The nanobody covers a surface of an Asp23/Gls24 family envelope stress response protein from an unclassified Spiroplasma, where a strand near the C-terminus runs beside a hydrophobic helix face and an acidic loop. The structures here, like every change in binding, come from computation rather than experiment.

Target sequence: MKLIDVDKIAHIIKQVVSITPGVVAFAYSRENKENEDAIALEKDITPAIDVKKIEPNHYGVKIHIISSIHTNIFEVLQEVQHRVKYELEKQMEFDSNFKIDICIDDLISE

Starting nanobody: EVQLVESGGGLVQAGGSLRLSCVASGITFGNYLTAWYRQPPGNERDWVATIIGSRTYYADSVKGRFTVSRDNAKNTLYLQMNSLEPEDTATYYCWDQYYNIWGQGTLVTVSS

The predicted pose of the binder on its target:
């Protein structure tokens, strides 16, 4: 039985997302927070990532980010989802399927 | 079962006003990012306005004329459109980012 390596997942996500136009930072997520500014993560981005097993070889990954204010937020999200899904499945030798959900915790002007 | 339903579109003369509504069912808006987009006839879908928590953001073309708001007690997102221009003619869509769902759209036609 193959165990999922959360640290490997986080490393791949950091590499892919850091080069995606429109993404400013990963965000510290507190599921019950209301009306608080998101906290940008600089070094360890693991707190921005929630991995859940849906079924054998099928994982849900939720990623919290801070995005820039620009006209194509929907396109930025699609790009992140496509790239992360592809890289995770590729580096896991296509033995696992991933569902990627992005949560925008804050927007900033740059 | 989970859906967003826009309403309030119609025909209006330039300089007029409309208020669009987007009612959510099966989910709650809460403080999540929700947005209005529009698709002019024969063109791609363009961003109009976003609300996240209590903060609002607008495309340059609508700043000062449009106001987005959310009434969580009614689970409804609003777009107040003032000083309408013919180039505002489009189908307006409501988008919830957290659940990644769209409404079916409501048509706004601004005549000169």
């Amino acid at each position: 039985m193959k165990l999922i390596d959360v640290d490997k997942i986080a490393h791949i996500i950091k590499q892919v997302v850091s080069i995606t136009p429109g993404v400013v930072a990963f965000a510290y997520s507190r599921e019950n927070k209301e009306n608080e500014d998101a906290i940008a993560l600089e070094k360890d981005i693991t707190p921005a990532i929630d991995v859940k097993k849906i079924e054998p070889n099928h994982y849900g990954v939720k990623i919290h980010i801070i995005s820039s204010i620009h006209t194509n937020i929907f396109e930025v999200l699609q790009e992140v989802q496509h790239r992360v899904k592809y890289e995770l499945e590729k580096q896991m030798e296509f033995d696992s399927n991933f569902k990627i959900d992005i949560c925008i915790d804050d927007l900033i002007s740059e | 079962e989970v859906q967003l339903v826009e309403s309030g579109g119609g025909l209006v003369q330039a300089g007029g006003s409309l208020r669009l509504s987007c009612v959510a069912s099966g989910i709650t808006f809460g403080n999540y990012l929700t947005a209005w987009y529009r698709q002019p006839p024969g063109n791609e879908r363009d961003w109009v306005a976003t609300i996240i928590g209590s903060r609002t953001y607008y495309a340059d073309s609508v700043k000062g004329r449009f106001t987005v708001s959310r009434d969580n007690a009614k689970n409804t997102l609003y777009l107040q459109m003032n000083s309408l221009e013919p180039e505002d003619t489009a189908t307006y869509y409501c988008w919830d980012q957290y659940y990644n769902i769209w409404g079916q759209g409501t048509l706004v036609t601004v005549s000169s």

Numbering is sequential along each chain, not an antibody scheme. Every edit is on the binder, and the starting design is the initial running best.

## Round 1: I52H/Y98F/N100M

I52H/Y98F/N100M underperforms the start by a wide margin in silico. In CDR2, I52 lay against target I104 and D105, while in CDR3, Y98 met target C103 and N100 grazed target F74. The variant has no reliable docked structure, and none of the edits can be singled out.

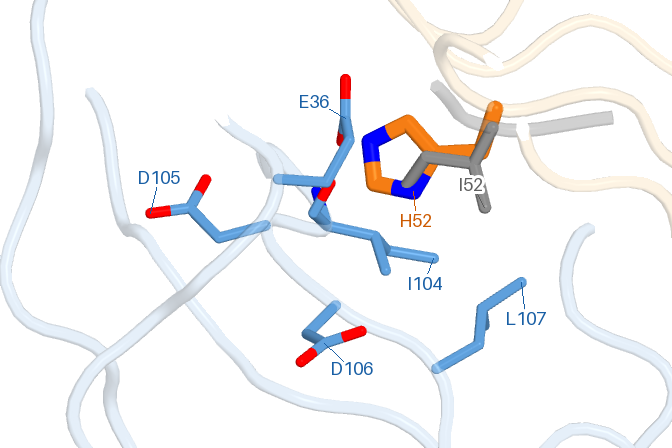
I52H near target I104, D105 and L107, with the old side chain gray, the new one orange and target residues blue. Throughout, dashed lines are the polar contacts of just the one model drawn; the text follows the consensus of the predictions, so the two can differ.

## Round 2: N31V/L33W/W95V

N31V/L33W/W95V also underperforms heavily in silico. N31 in CDR1 was peripheral, but its neighbor L33 covered target I104 and L107, and W95 in CDR3 covered target I73 and F74. Enlarging one hydrophobic side chain while shrinking another may spoil the fit, though no dependable model shows how.

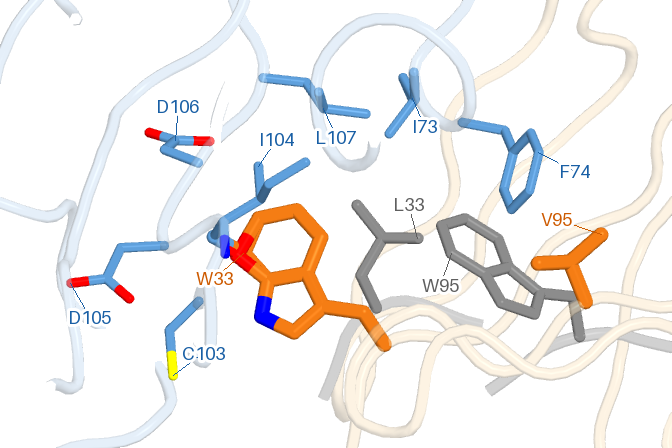
L33W and W95V near target I73, F74, I104 and L107.

## Round 3: W95Y

W95Y outperforms the start in silico and becomes the running best. The smaller ring stays against target F74 but gives up target I73. In CDR2, R55 gains hydrogen bonds to the backbone of target E36 and D105, and Y57 trades its bond to the target L107 backbone for one to target D106. The benefit may come from these adjustments more than from the tyrosine itself.

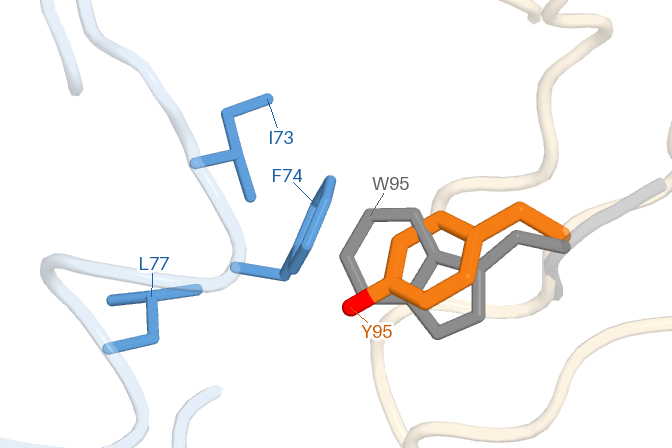
W95Y beside target I73, F74 and L77.

## Round 4: N31R/R55N/N100T

With N31R/R55N/N100T, the design underperforms the running best in silico. R31 reaches further than asparagine, bonding to the backbone of target E36 and D105. However, N55 loses arginine's bonds to those same residues and its salt bridge to target D106. T100 remains marginal, and the binder shifts. The lost charge pair is a plausible cause, though it is not isolated here.

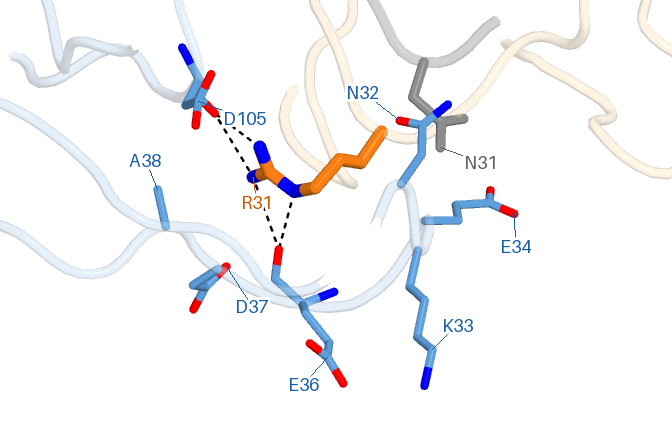
N31R near target K33, E34, E36 and D105.

## Round 5: R55G

R55G on its own underperforms in silico. Glycine keeps neither the salt bridge to target D106 nor the backbone hydrogen bonds. The binder moves, and its framework residue W47 leaves target I69. This suggests that the long, positive arginine helps hold CDR2 against the acidic surface.

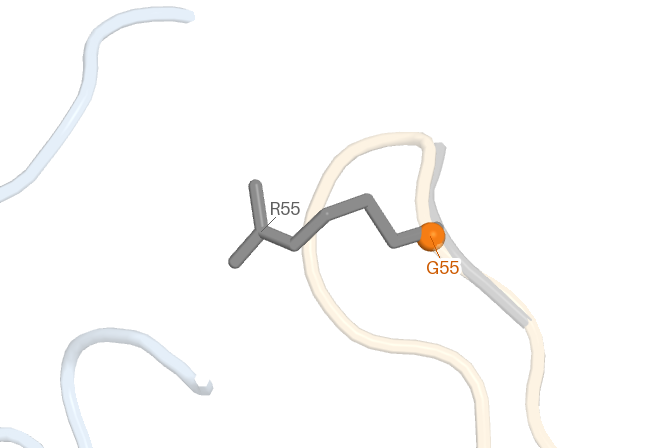
R55G, with the old binder laid onto the new pose and no target residue close enough to draw.

## Round 6: N31H

N31H performs on a par with the running best in silico and is not kept. Histidine rests against target E34 just as asparagine did. Framework Y37 picks up target F74, without a clear predicted benefit.

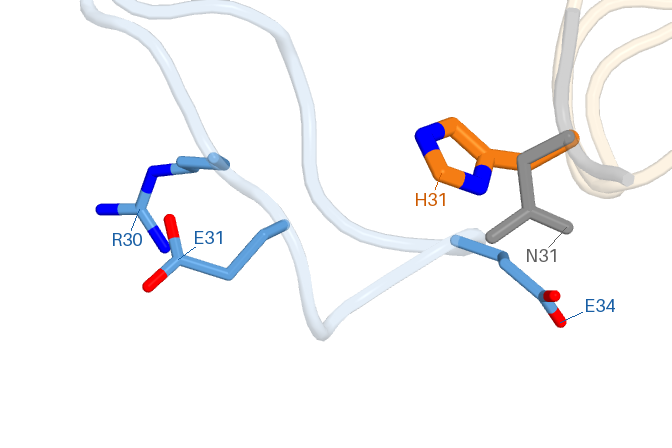
N31H near target R30, E31 and E34.

## Round 7: Y32D

Y32D, in CDR1, underperforms in silico. Tyrosine hydrogen-bonded to target K62 and leaned on target C103, whereas aspartate makes no lasting contact. An acid might seem a good partner for lysine, but this one is probably too short, and it brings negative charge toward an already acidic area.

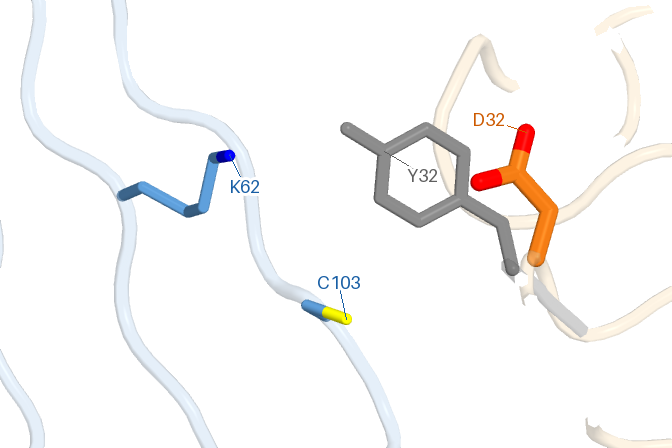
Y32D beside target K62 and C103.

## Round 8: G53I/S54R/Y57V

In silico, the CDR2 combination G53I/S54R/Y57V underperforms badly. G53 only brushed target E34, S54 hydrogen-bonded to target N35, and Y57 covered target I69 and L107 while bonding to target D106. No trustworthy complex emerges. Losing the tyrosine ring could be responsible, as could crowding the loop with larger side chains.

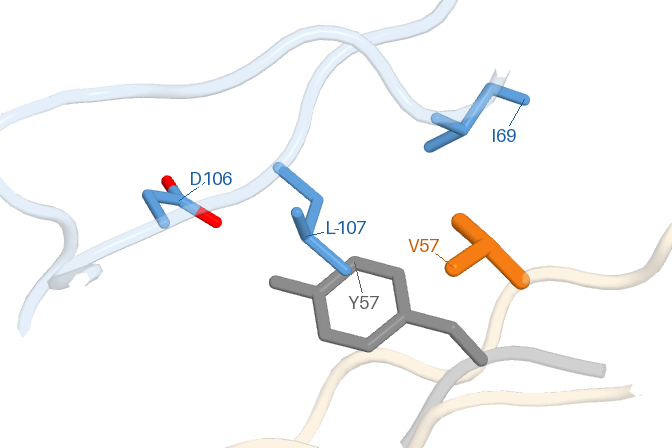
Y57V near target I69, D106 and L107.

## Round 9: R55Y

R55Y underperforms the running best by a large margin in silico. Tyrosine cannot reproduce arginine's salt bridge to target D106, and the binder is no longer placed with any certainty. Size and a hydroxyl apparently do not make up for the missing charge.

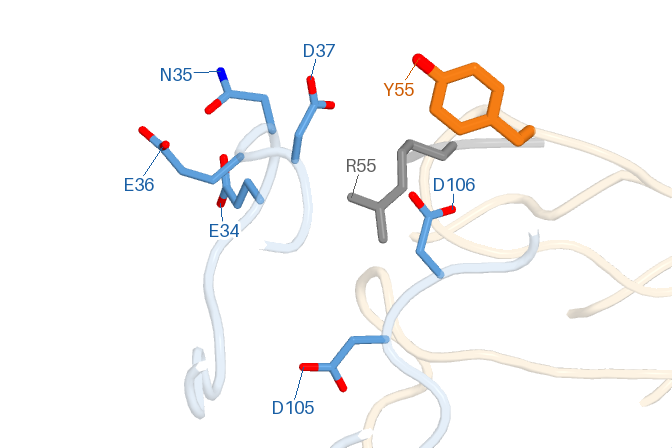
R55Y near target E36, D37, D105 and D106.

## Round 10: Y98I

Y98I roughly matches the running best in silico, so tyrosine stays. The ring touched target K62, D101 and C103, while isoleucine retains only C103. The ring's extra reach seems to add little in this background.

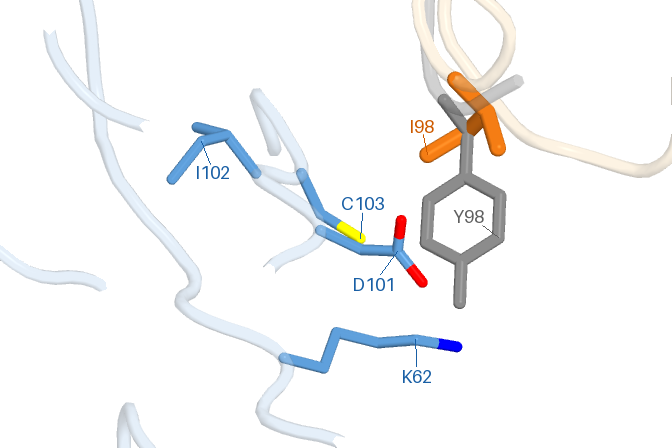
Y98I beside target K62, D101 and C103.

## Round 11: Q97K

Q97K underperforms severely in silico. In CDR3, Q97 hydrogen-bonded to the backbone of target I102 and I104 and nestled against target L77 and I104. The variant yields no credible pose. An amide can both donate and accept hydrogen bonds along a strand edge, whereas lysine only donates and would put a charge among hydrophobic residues.

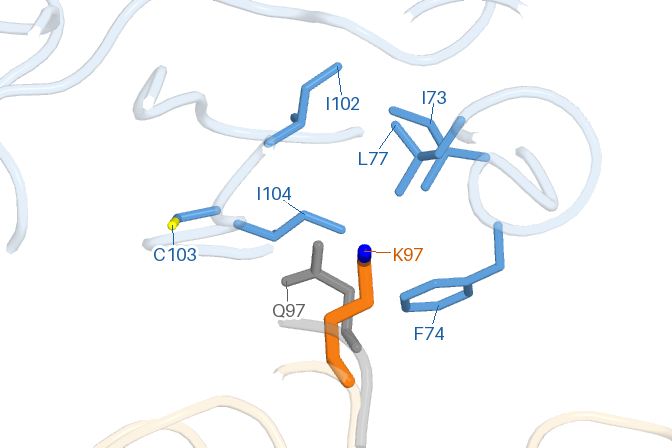
Q97K near target L77, I102 and I104.

## Round 12: N100L

The single edit N100L underperforms sharply in silico. N100 made only glancing contact with target F74 and Q78, yet the leucine variant has no convincing docked structure. The contacts do not explain so large a drop.

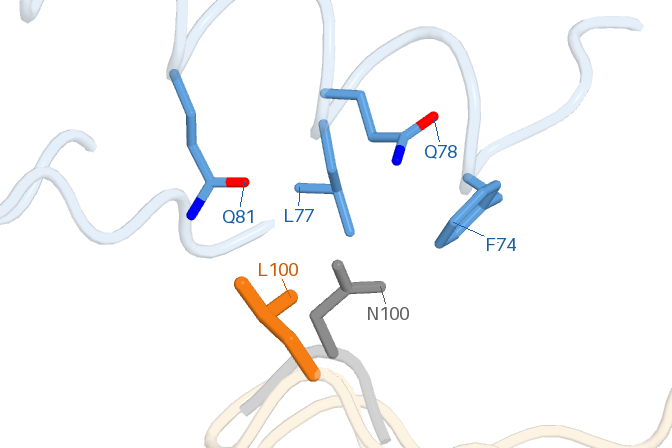
N100L near target F74, L77, Q78 and Q81.

## Round 13: Y57F/Q97W/N100L

Y57F/Q97W/N100L underperforms in silico, though less than N100L alone. F57 still covers target I69 and L107 but lacks the hydroxyl that bonded to target D106. W97 spreads over target F74, L77 and I104, keeping a main-chain bond to I104 but losing the bond to target I102. In the shifted pose, L100 lies along target D101 to C103, so leucine can be accommodated in some settings. The added hydrophobic contact may not repay the lost polar bonds.

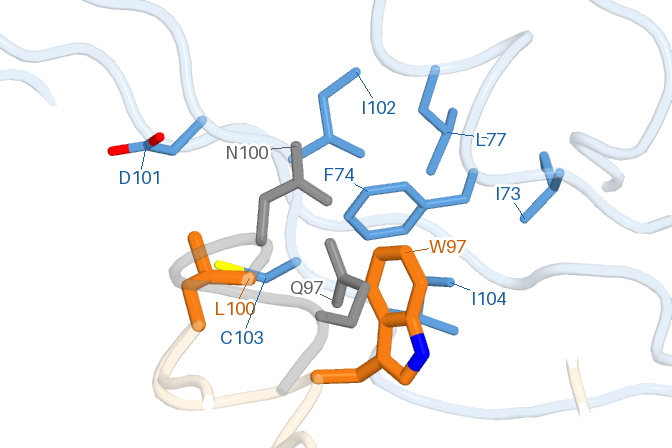
Q97W and N100L near target F74, L77 and D101 to I104.

## Round 14: Q97N

Q97N outperforms the running best in silico and is carried forward with W95Y. The shorter amide keeps the hydrogen bonds to the backbone of target I102 and I104, while giving up side-chain packing with target L77 and I104. The binder resettles, with W47 moving from target I69 to H70 and T71. Asparagine may satisfy the strand in a better overall orientation.

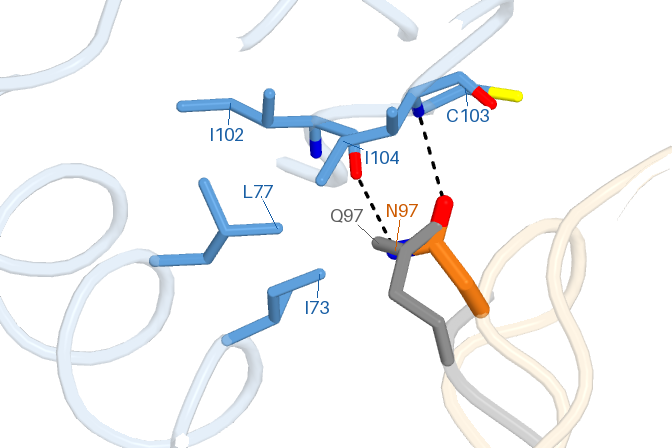
Q97N beside target L77, I102 and I104.

## Round 15: R55F

R55F underperforms the new running best by a long way in silico. The salt bridge to target D106 disappears, and phenylalanine finds no stable partner. The binder shifts, pulling W47 off target H70 and T71. Arginine appears to matter in this pose too.

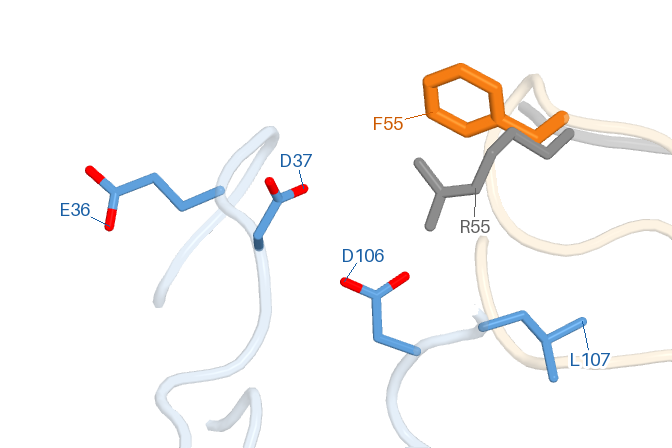
R55F near target E36, D37, D106 and L107.

## Round 16: I52L/G53H/Y95W

I52L/G53H/Y95W outperforms the running best in silico and replaces it. L52 keeps target D106 and L107 but releases target I104. H53 lightly touches target E36, D105 and D106, where glycine had no regular partner. The restored W95 again spans target I73 and F74. Nearby, binder L33 gains target I73, and Y37 engages target N72 and F74. Fuller coverage of the helix may help, but the credit cannot be divided among the edits.

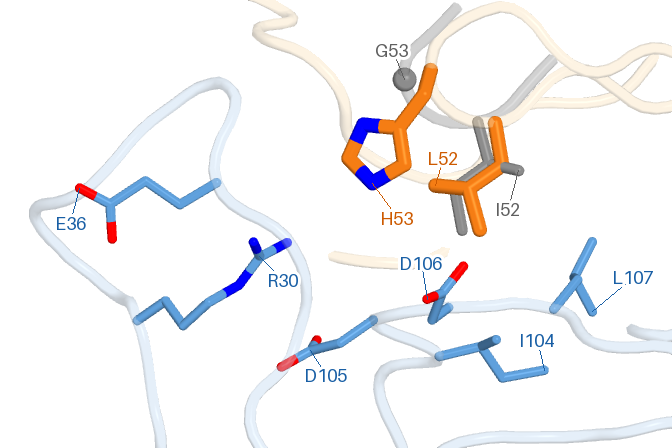
I52L and G53H near target E36, D105, D106 and L107.

## The resulting design

The overall best comes from round 16 and far outperforms the start in silico, with a confidently predicted interface. Since position 95 has returned to tryptophan, its net edits are I52L/G53H/Q97N.

Final nanobody: EVQLVESGGGLVQAGGSLRLSCVASGITFGNYLTAWYRQPPGNERDWVATILHSRTYYADSVKGRFTVSRDNAKNTLYLQMNSLEPEDTATYYCWDNYYNIWGQGTLVTVSS

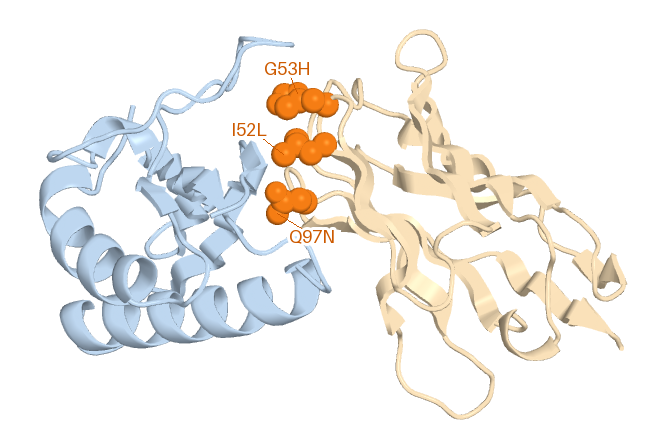
The whole final complex, with the target pale blue, the binder pale orange and side chains that differ from the start as orange spheres.

## What this target wants

Along the target's strand, the predictions favor a neutral amide at binder position 97 that bonds to the backbone of target I102 and I104. Asparagine does better than glutamine, and lysine does far worse. At the acidic patch, they favor binder R55 paired with target D106, since every replacement tried loses ground, the aromatic ones most.

Over target I73 and F74, the models favor an aromatic at binder position 95, with the choice of tyrosine or tryptophan possibly depending on the other edits. Binder Y37 and W102 also meet target F74, W47 covers target H70 to N72, and L33, L52 and Y57 surround target L107. These contacts mark out the site, though none of these residues was edited alone.

There is some predicted freedom at binder positions 31 and 98, where histidine and isoleucine respectively change little. The predictions argue against aspartate in place of binder Y32, and against treating a lightly contacting residue such as binder N100 as a free spot for a hydrophobic side chain.